The site on human Cadherin-6 posed a problem of mixed chemistry. Built largely from β-strands, it placed aliphatic and aromatic side chains beside polar and charged ones, so a binder had to cover greasy surface without leaving polar groups unpartnered.

Target sequence: SKLAYILQIREDAQINTTIGSVTAQDPDAARNPVKYSVDRHTDMDRIFNIDSGNGSIFTSKLLDRETLLWHNITVIATEINNPKQSSRVPLYIKVLDVNDNAP

Starting nanobody: QVQLVETGGGLVQAGGSLRLSCAASGNISSINLMGWFRQAPGKQRELVAAIDRDGDTPYADSVKGRFTISRDNTKGSVYLQMNSLKPEDTAVYYCAASAEVGKYQYENYWGRGTQVTVSS

Predicted starting complex, target first:
């Protein structure tokens, strides 16, 4: 069971780079299909996005470590058949410095 | 595979101190970030402090100046010195590690948690 996710991504990642995934952790959640979304208030610049069906998290913009080293965003998993039932999962995304920034 | 074991939690009076320890074992050379998270009843798990290979040590605003994270890279251990404890610091504290397993692929590892209770 994961109540939070720590993700790391190199600062030279291209747009649409997958950095990890969020999954419903318990068997009961797997039996009740969920839809994933990013809480917009936690990622106002829309730097990250999530596949609503499979929970894959990917970049939507190029990363700039000089602007922000850590991103603290929240993912919402909402039961498709019971939309009032949702859970919030924090993601802490570290933008890694690369030794070779030139390429 | 990485395993994390926390020690050092307990009951302490407000104003007191505790030192949490987290021992990592397994493939510790793949770890490039370790840290402490906490979760109080009814709240989301939140970052308390972390330390990475670059020497960055982010702290939650609520603990700055009171908590210090340190790491023993030789042993794969991380420590959290908690001073001037307040009742609002009461939570289960979890050690966490993130390890690189491939291009843009990372796995998280979590300890089982250690209870910290601060009484007034």
């Amino acid at each position: 069971s994961k109540l939070a996710y720590i993700l790391q991504i190199r600062e030279d990642a291209q747009i649409n780079t997958t950095i990890g995934s969020v999954t419903a952790q318990d068997p009961d959640a797997a039996r009740n299909p969920v839809k994933y979304s990013v809480d917009r208030h936690t990622d106002m610049d829309r730097i990250f996005n999530i596949d609503s069906g499979n929970g894959s998290i990917f970049t939507s913009k190029l990363l700039d470590r000089e602007t922000l080293l850590w991103h603290n965003i929240t993912v919402i998993a909402t039961e498709i058949n019971n939309p009032k039932q949702s859970s919030r999962v924090p993601l802490y995304i570290k933008v890694l410095d690369v030794n070779d920034n030139a390429p | 595979q990485v395993q994390l074991v926390e020690t050092g939690g307990g009951l302490v009076q407000a104003g007191g101190s505790l030192r949490l320890s987290c021992a990592a074992s397994g493939n510790i050379s793949s770890i490039n970030l370790m840290g402490w998270f906490r979760q109080a009843p009814g709240k989301q798990r939140e970052l308390v402090a972390a330390i990475d290979r670059d020497g960055d040590t982010p702290y939650a605003d609520s603990v700055k100046g009171r908590f210090t994270i340190s790491r023993d890279n030789t042993k794969g251990s991380v420590y959290l010195q908690m001073n001037s404890l307040k009742p609002e610091d009461t939570a289960v504290y979890y050690c966490a590690a993130s390890a690189e397993v491939g291009k843009y692929q990372y796995e998280n590892y979590w300890g089982r948690g250690t209870q910290v209770t601060v009484s007034s």

All structures and outcomes here are unverified predictions from a model, not measurements. Nanobody residues are numbered sequentially, not by an antibody scheme. Each mutant was made from, and compared with, the best design up to that point, called the parent sequence.

## Mutant 1: positions 32, 50 and 54

The nanobody received serine in place of Asn32, phenylalanine in place of Ala50 and tyrosine in place of Asp54. Asn32 had hydrogen-bonded to target Gln8, Ala50 had rested against target Trp70, and Asp54 had no lasting contact.

The mutant was predicted to bind worse. Ser32 kept the bond, Phe50 met target Ile6 and Tyr92 instead of Trp70, and Tyr54 reached target Asp100 and Asn101, bonding to the latter. The larger ring at 50 may have fitted poorly, but no replacement was tested alone.

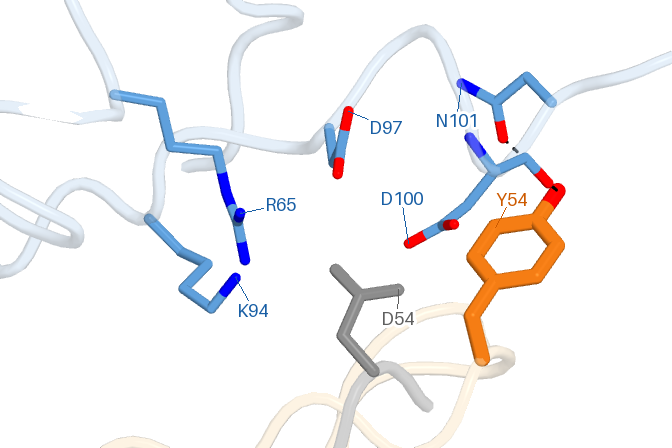
Tyrosine (orange) in place of Asp54 (gray), with target residues including Asp100 and Asn101 in blue. Throughout, dashed lines are the polar contacts of just the one model drawn; a bond that most other predictions lack is treated as absent in the text.

## Mutant 2: position 52

Asparagine in place of Asp52 altered a CDR2 residue that had formed a salt bridge with target Lys94.

This was expected to reduce affinity sharply, and no reliable binding arrangement emerged. Asparagine has nearly the shape of aspartate without its charge, so the charge pairing probably anchored the complex.

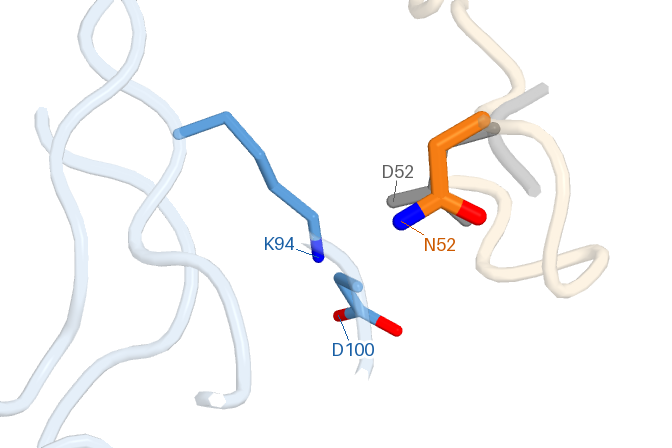
Asparagine in place of Asp52, with target Lys94 and Asp100.

## Mutant 3: position 107

Glutamine went in place of Glu107, a CDR3 residue with no persistent target contact.

Predicted affinity hardly moved, and the parent sequence stayed. Gln107 also lacked a partner, which suggested that charge mattered little here.

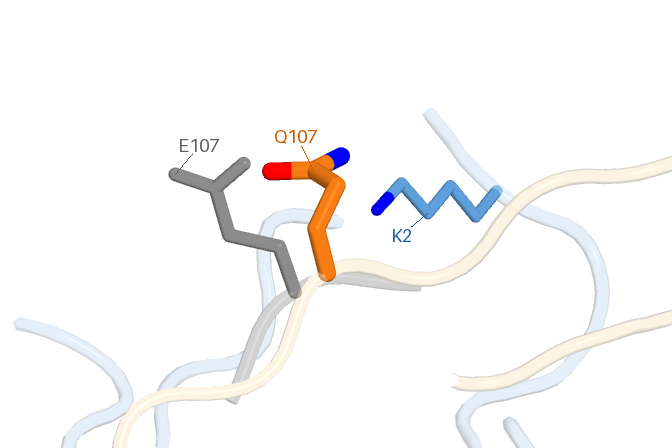
Glutamine in place of Glu107, with target Lys2.

## Mutant 4: position 98

This mutant carried isoleucine in place of Ser98, which had touched target Ile6 and hydrogen-bonded to target Gln8.

The modelled interaction got much weaker, and the nanobody could not be placed with confidence. A branched, nonpolar side chain may have crowded the strand while offering no hydrogen bond.

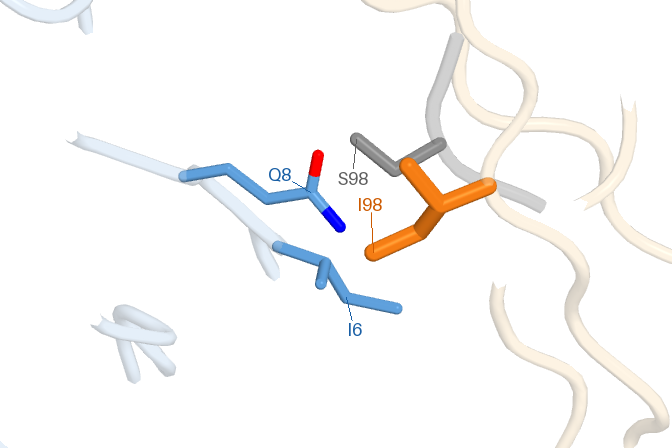
Isoleucine in place of Ser98, with target Ile6 and Gln8.

## Mutant 5: positions 58, 105 and 106

The replacements were arginine in place of Pro58, glycine in place of Gln105 and glutamine in place of Tyr106. Pro58 had lain against target Trp70 and Tyr106 against target Gln8, while Gln105 had no steady partner.

Predicted to bind better, this mutant became the parent sequence. Arg58 retained Trp70 and added a hydrogen bond to target Asn72. Gln106 contacted target Leu7 and Gln8 and bonded to the backbone of Gln8 and Ile19, while Gly105 stayed free. Nanobody Leu33 gained a backbone bond to Gln8 as Ser98 lost its bond there. The new polar contacts plausibly helped, though the credit could not be divided.

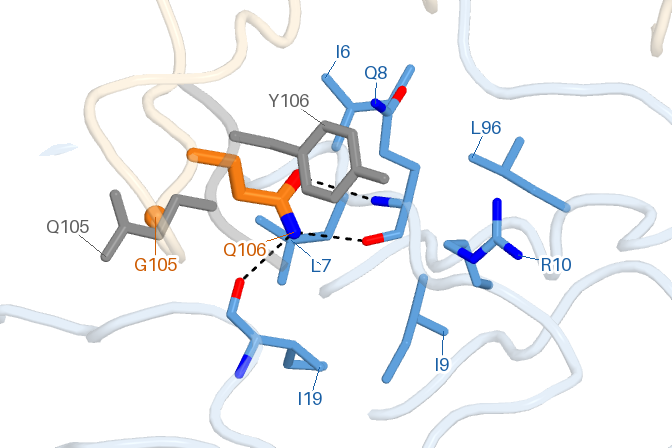
Glutamine in place of Tyr106 and glycine in place of Gln105, with target residues including Leu7, Gln8 and Ile19.

## Mutant 6: position 98

Tyrosine was tried in place of Ser98, which by now only grazed target Ile6, Leu7 and Gln8.

A large drop in affinity was predicted, with no dependable model of the complex. Serine's light contact evidently did not mean there was room for an aromatic ring.

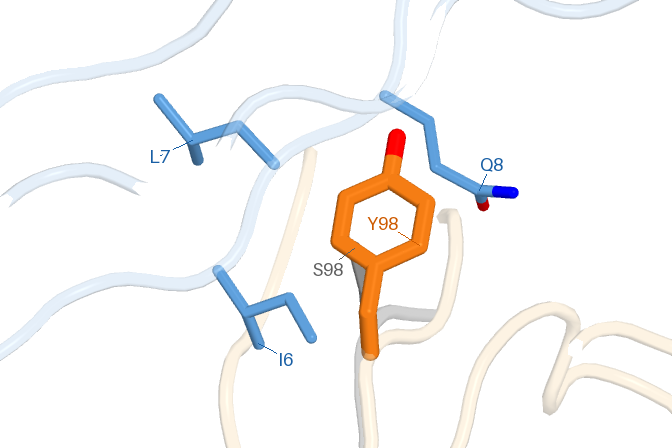
Tyrosine in place of Ser98, with target Ile6, Leu7 and Gln8.

## Mutant 7: positions 54, 106 and 108

This mutant combined histidine in place of Asp54, methionine in place of Gln106 and isoleucine in place of Asn108. Asp54 had been unengaged, Gln106 had bonded to the target backbone at Gln8 and Ile19, and Asn108 had done so at Ile6.

The modelled interaction got weaker. His54 found no partner, and Met106 and Ile108 kept the packing but lost those hydrogen bonds, a likely cost of removing their amides. Nanobody Lys103 also came close to the like-charged target Arg10.

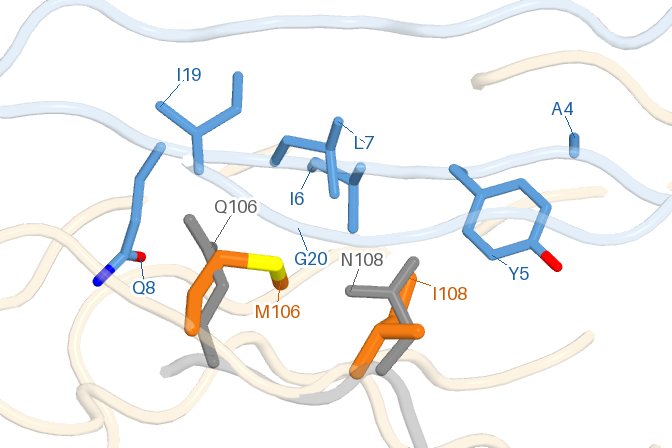
Methionine in place of Gln106 and isoleucine in place of Asn108, with target residues including Ile6, Gln8 and Ile19.

## Mutant 8: positions 58 and 108

Tyrosine in place of Arg58 accompanied aspartate in place of Asn108. Arg58 had contacted target Trp70 and Asn72, and Asn108 target Tyr5 and Ile6.

Together they were expected to reduce affinity. Tyr58 kept Trp70 but lost the Asn72 bond. Asp108, unable to donate a side-chain hydrogen bond, left the Ile6 backbone for a salt bridge with target Lys2, which apparently did not offset the losses.

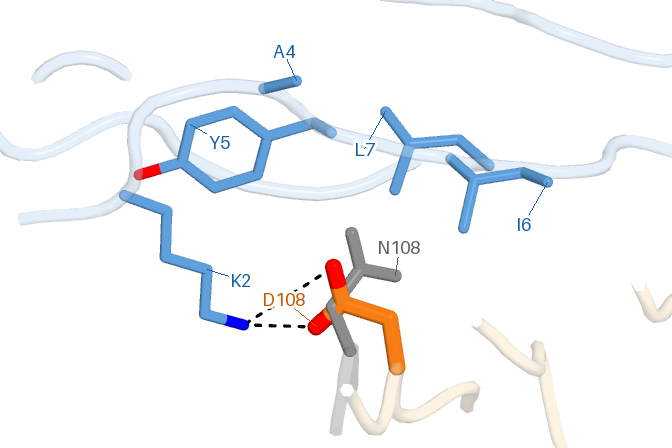
Aspartate in place of Asn108, with target residues including Lys2, Tyr5 and Ile6.

## Mutant 9: position 54

Histidine in place of Asp54, a residue without a steady contact, was now tested alone.

Predicted binding was essentially unchanged, so the parent sequence was kept. His54 merely brushed target Asp100, and nanobody Leu33 lost its Gln8 bond at no apparent cost. The decline in mutant 7 therefore probably came from its other replacements.

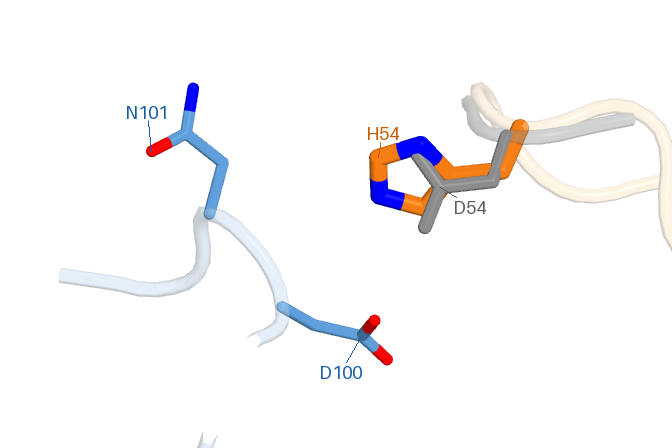
Histidine in place of Asp54, with target Asp100 and Asn101.

## Mutant 10: positions 50, 56 and 98

The nanobody took tyrosine in place of Ala50, glutamate in place of Asp56 and threonine in place of Ser98. Ala50 had touched target Trp70, Asp56 had paired with target Lys94, and Ser98 had skimmed target Ile6 through Gln8.

It was predicted to bind far worse. Yet Tyr50 met Ile6 and Trp70, Glu56 bridged to target Arg65 and Lys94, and Thr98 bonded to the Ile6 backbone. Nanobody Leu33 lost its Ile6 contact and Gln8 bond, perhaps through crowding, but the contacts did not fully explain so large a loss.

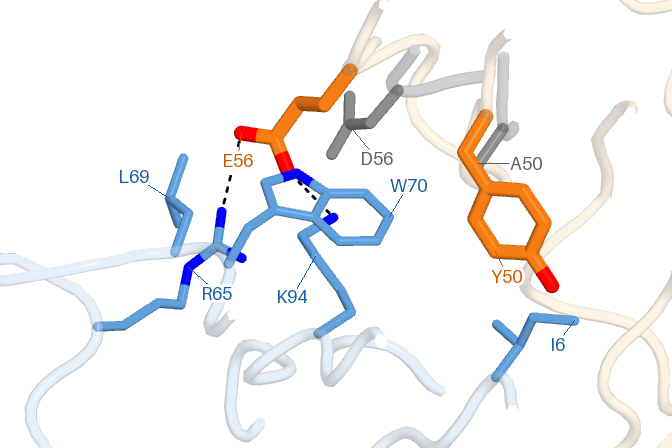
Glutamate in place of Asp56 and tyrosine in place of Ala50, with target residues including Ile6, Arg65, Trp70 and Lys94.

## Mutant 11: positions 33 and 58

Tyrosine in place of Leu33 came with lysine in place of Arg58. Leu33 had nestled among target Ile6, Gln8, Trp70 and Lys94, and Arg58 had engaged target Trp70 and Asn72.

The modelled interaction weakened greatly, leaving no trustworthy arrangement. A rigid ring may have been too large for the enclosed position 33, although the lysine could also have contributed.

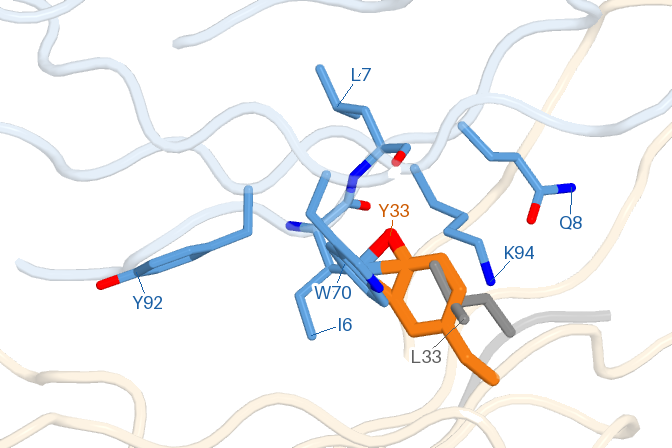
Tyrosine in place of Leu33, with target residues including Ile6, Gln8, Trp70 and Lys94.

## Mutant 12: positions 33 and 98

Here methionine stood in place of Leu33 and asparagine in place of Ser98. Leu33 had contacted target Ile6, Gln8, Trp70 and Lys94, while Ser98 had only lightly touched target Ile6 through Gln8.

The pair was expected to enhance affinity and was carried forward. Met33 lay against Ile6, Leu7, Trp70 and Lys94, and Asn98 hydrogen-bonded to the Ile6 backbone, although nanobody Asp56 lost its bridge to Lys94. A flexible hydrophobic chain and a compact amide may both have suited this tight region.

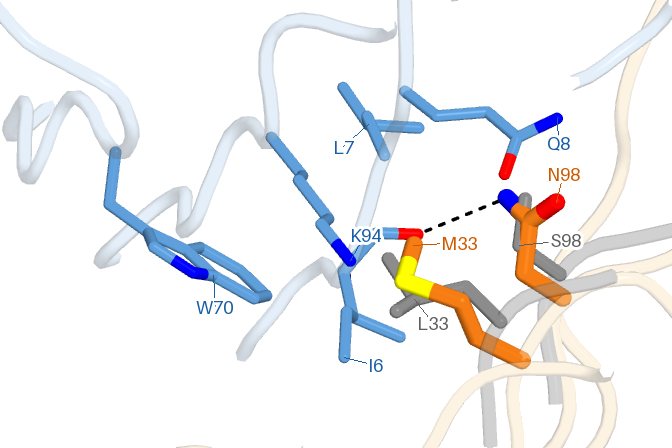
Methionine in place of Leu33 and asparagine in place of Ser98, with target residues including Ile6, Leu7 and Trp70.

## Mutant 13: position 107

Glutamine in place of Glu107, which still had no lasting contact, was tried on the new parent sequence.

The modelled interaction stayed about as strong, and the replacement was not adopted. Gln107 only just reached target Gln25, consistent with a peripheral position.

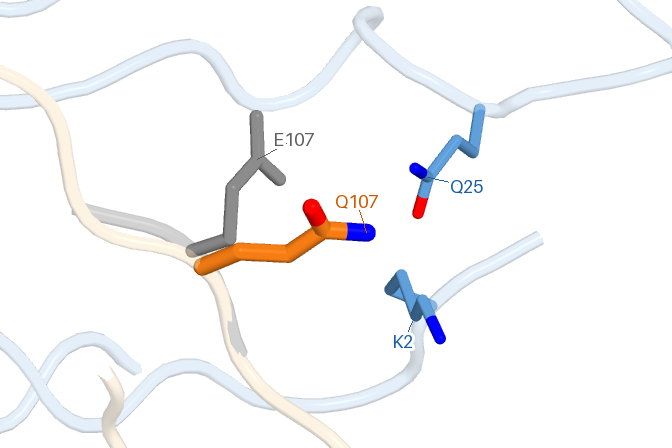
Glutamine in place of Glu107, with target Lys2 and Gln25.

## Mutant 14: position 99

Serine was put in place of Ala99, a CDR3 residue that had not steadily touched the target.

The modelled interaction got stronger, making this the parent sequence. Ser99 made no steady contact either, but nanobody Asn32 and Glu100 gained hydrogen bonds to target Gln8, and Tyr104 reached target Thr18. Some packing by Asn32 and Asn108 was lost. The benefit was probably indirect, through the shape of the loop.

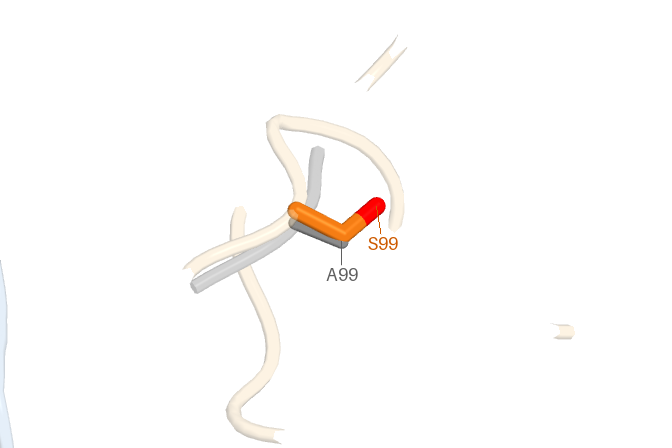
Serine in place of Ala99, with no target residue near enough to draw.

## Mutant 15: positions 58, 104 and 108

This mutant had threonine in place of Arg58, phenylalanine in place of Tyr104 and serine in place of Asn108. On the target, Arg58 had engaged Trp70 and Asn72, Tyr104 had covered Thr18 through Gly20, and Asn108 had bonded to the Ile6 backbone.

Predicted affinity fell steeply. The nanobody shifted, Thr58 met target Leu69 instead, and Phe104 lost contact. Ser108 preserved the Ile6 bond and added a backbone bond to target Lys2, so positions 58 and 104 seemed the likelier causes.

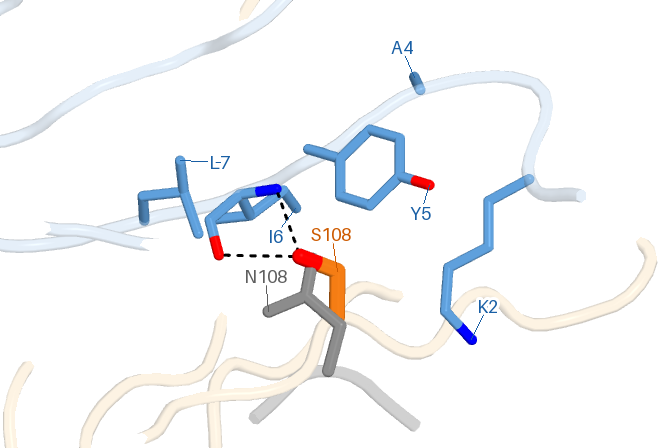
Serine in place of Asn108, with target residues including Lys2, Tyr5 and Ile6.

## Mutant 16: positions 32 and 106

Leucine in place of Asn32 was paired with tyrosine in place of Gln106. Asn32 had hydrogen-bonded to target Gln8, and Gln106 to the backbone of target Gln8 and Ile19.

The mutant was predicted to bind much worse, and no convincing complex was found. Losing both amides near Gln8 was a plausible cause. The starting design had tolerated Tyr106, which cast suspicion on Leu32 or the combination.

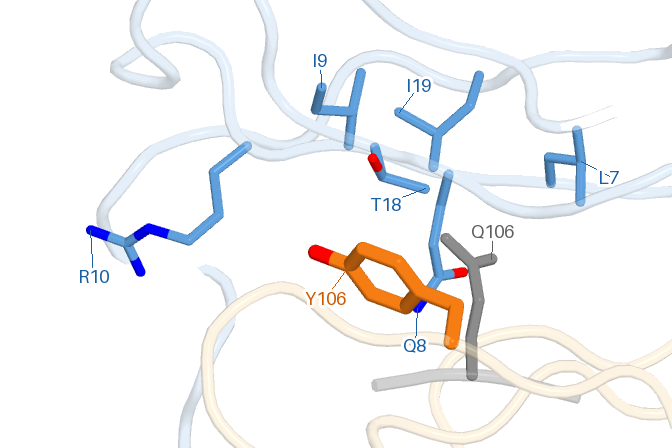
Tyrosine in place of Gln106, with target residues including Leu7, Gln8 and Ile19.

## What the target wants

Mutant 14 was the best overall, with a confidently modelled interface and far better predicted binding than the start. It carried Met33, Arg58, Asn98, Ser99, Gly105 and Gln106.

Final nanobody: QVQLVETGGGLVQAGGSLRLSCAASGNISSINMMGWFRQAPGKQRELVAAIDRDGDTRYADSVKGRFTISRDNTKGSVYLQMNSLKPEDTAVYYCAANSEVGKYGQENYWGRGTQVTVSS

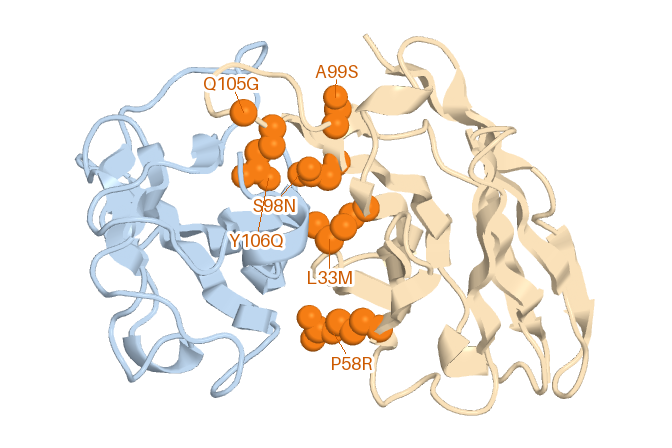
The final complex, with the target pale blue, the nanobody pale orange and side chains differing from the start as orange spheres.

The predictions favored hydrogen bonding along the target strand from Ile6 to Gln8. Nanobody Asn98, Gln106 and Asn108 addressed its backbone, and Asn32 and Glu100 bonded to Gln8, apparently helped by Ser99. They also favored a negative charge at nanobody position 52 opposite target Lys94.

Around target Ile6 and Trp70, the preferred designs had a flexible hydrophobic side chain at 33, a small one at 50, and arginine at 58 reaching target Asn72. Nanobody Tyr104 covered target Thr18 through Gly20, while the untested framework residues Phe37, Arg45, Leu47 and Trp110 lay across target Ala4, Ile6 and Tyr92. Positions 54 and 107 tolerated histidine and glutamine, respectively.

The clearest things to avoid were neutralizing Asp52 and putting a bulky, largely hydrophobic residue at 98. Aromatic rings at 33 or 50, and nonpolar replacements for the amides at 32, 106 and 108, also looked unfavorable, though only in combination with other changes.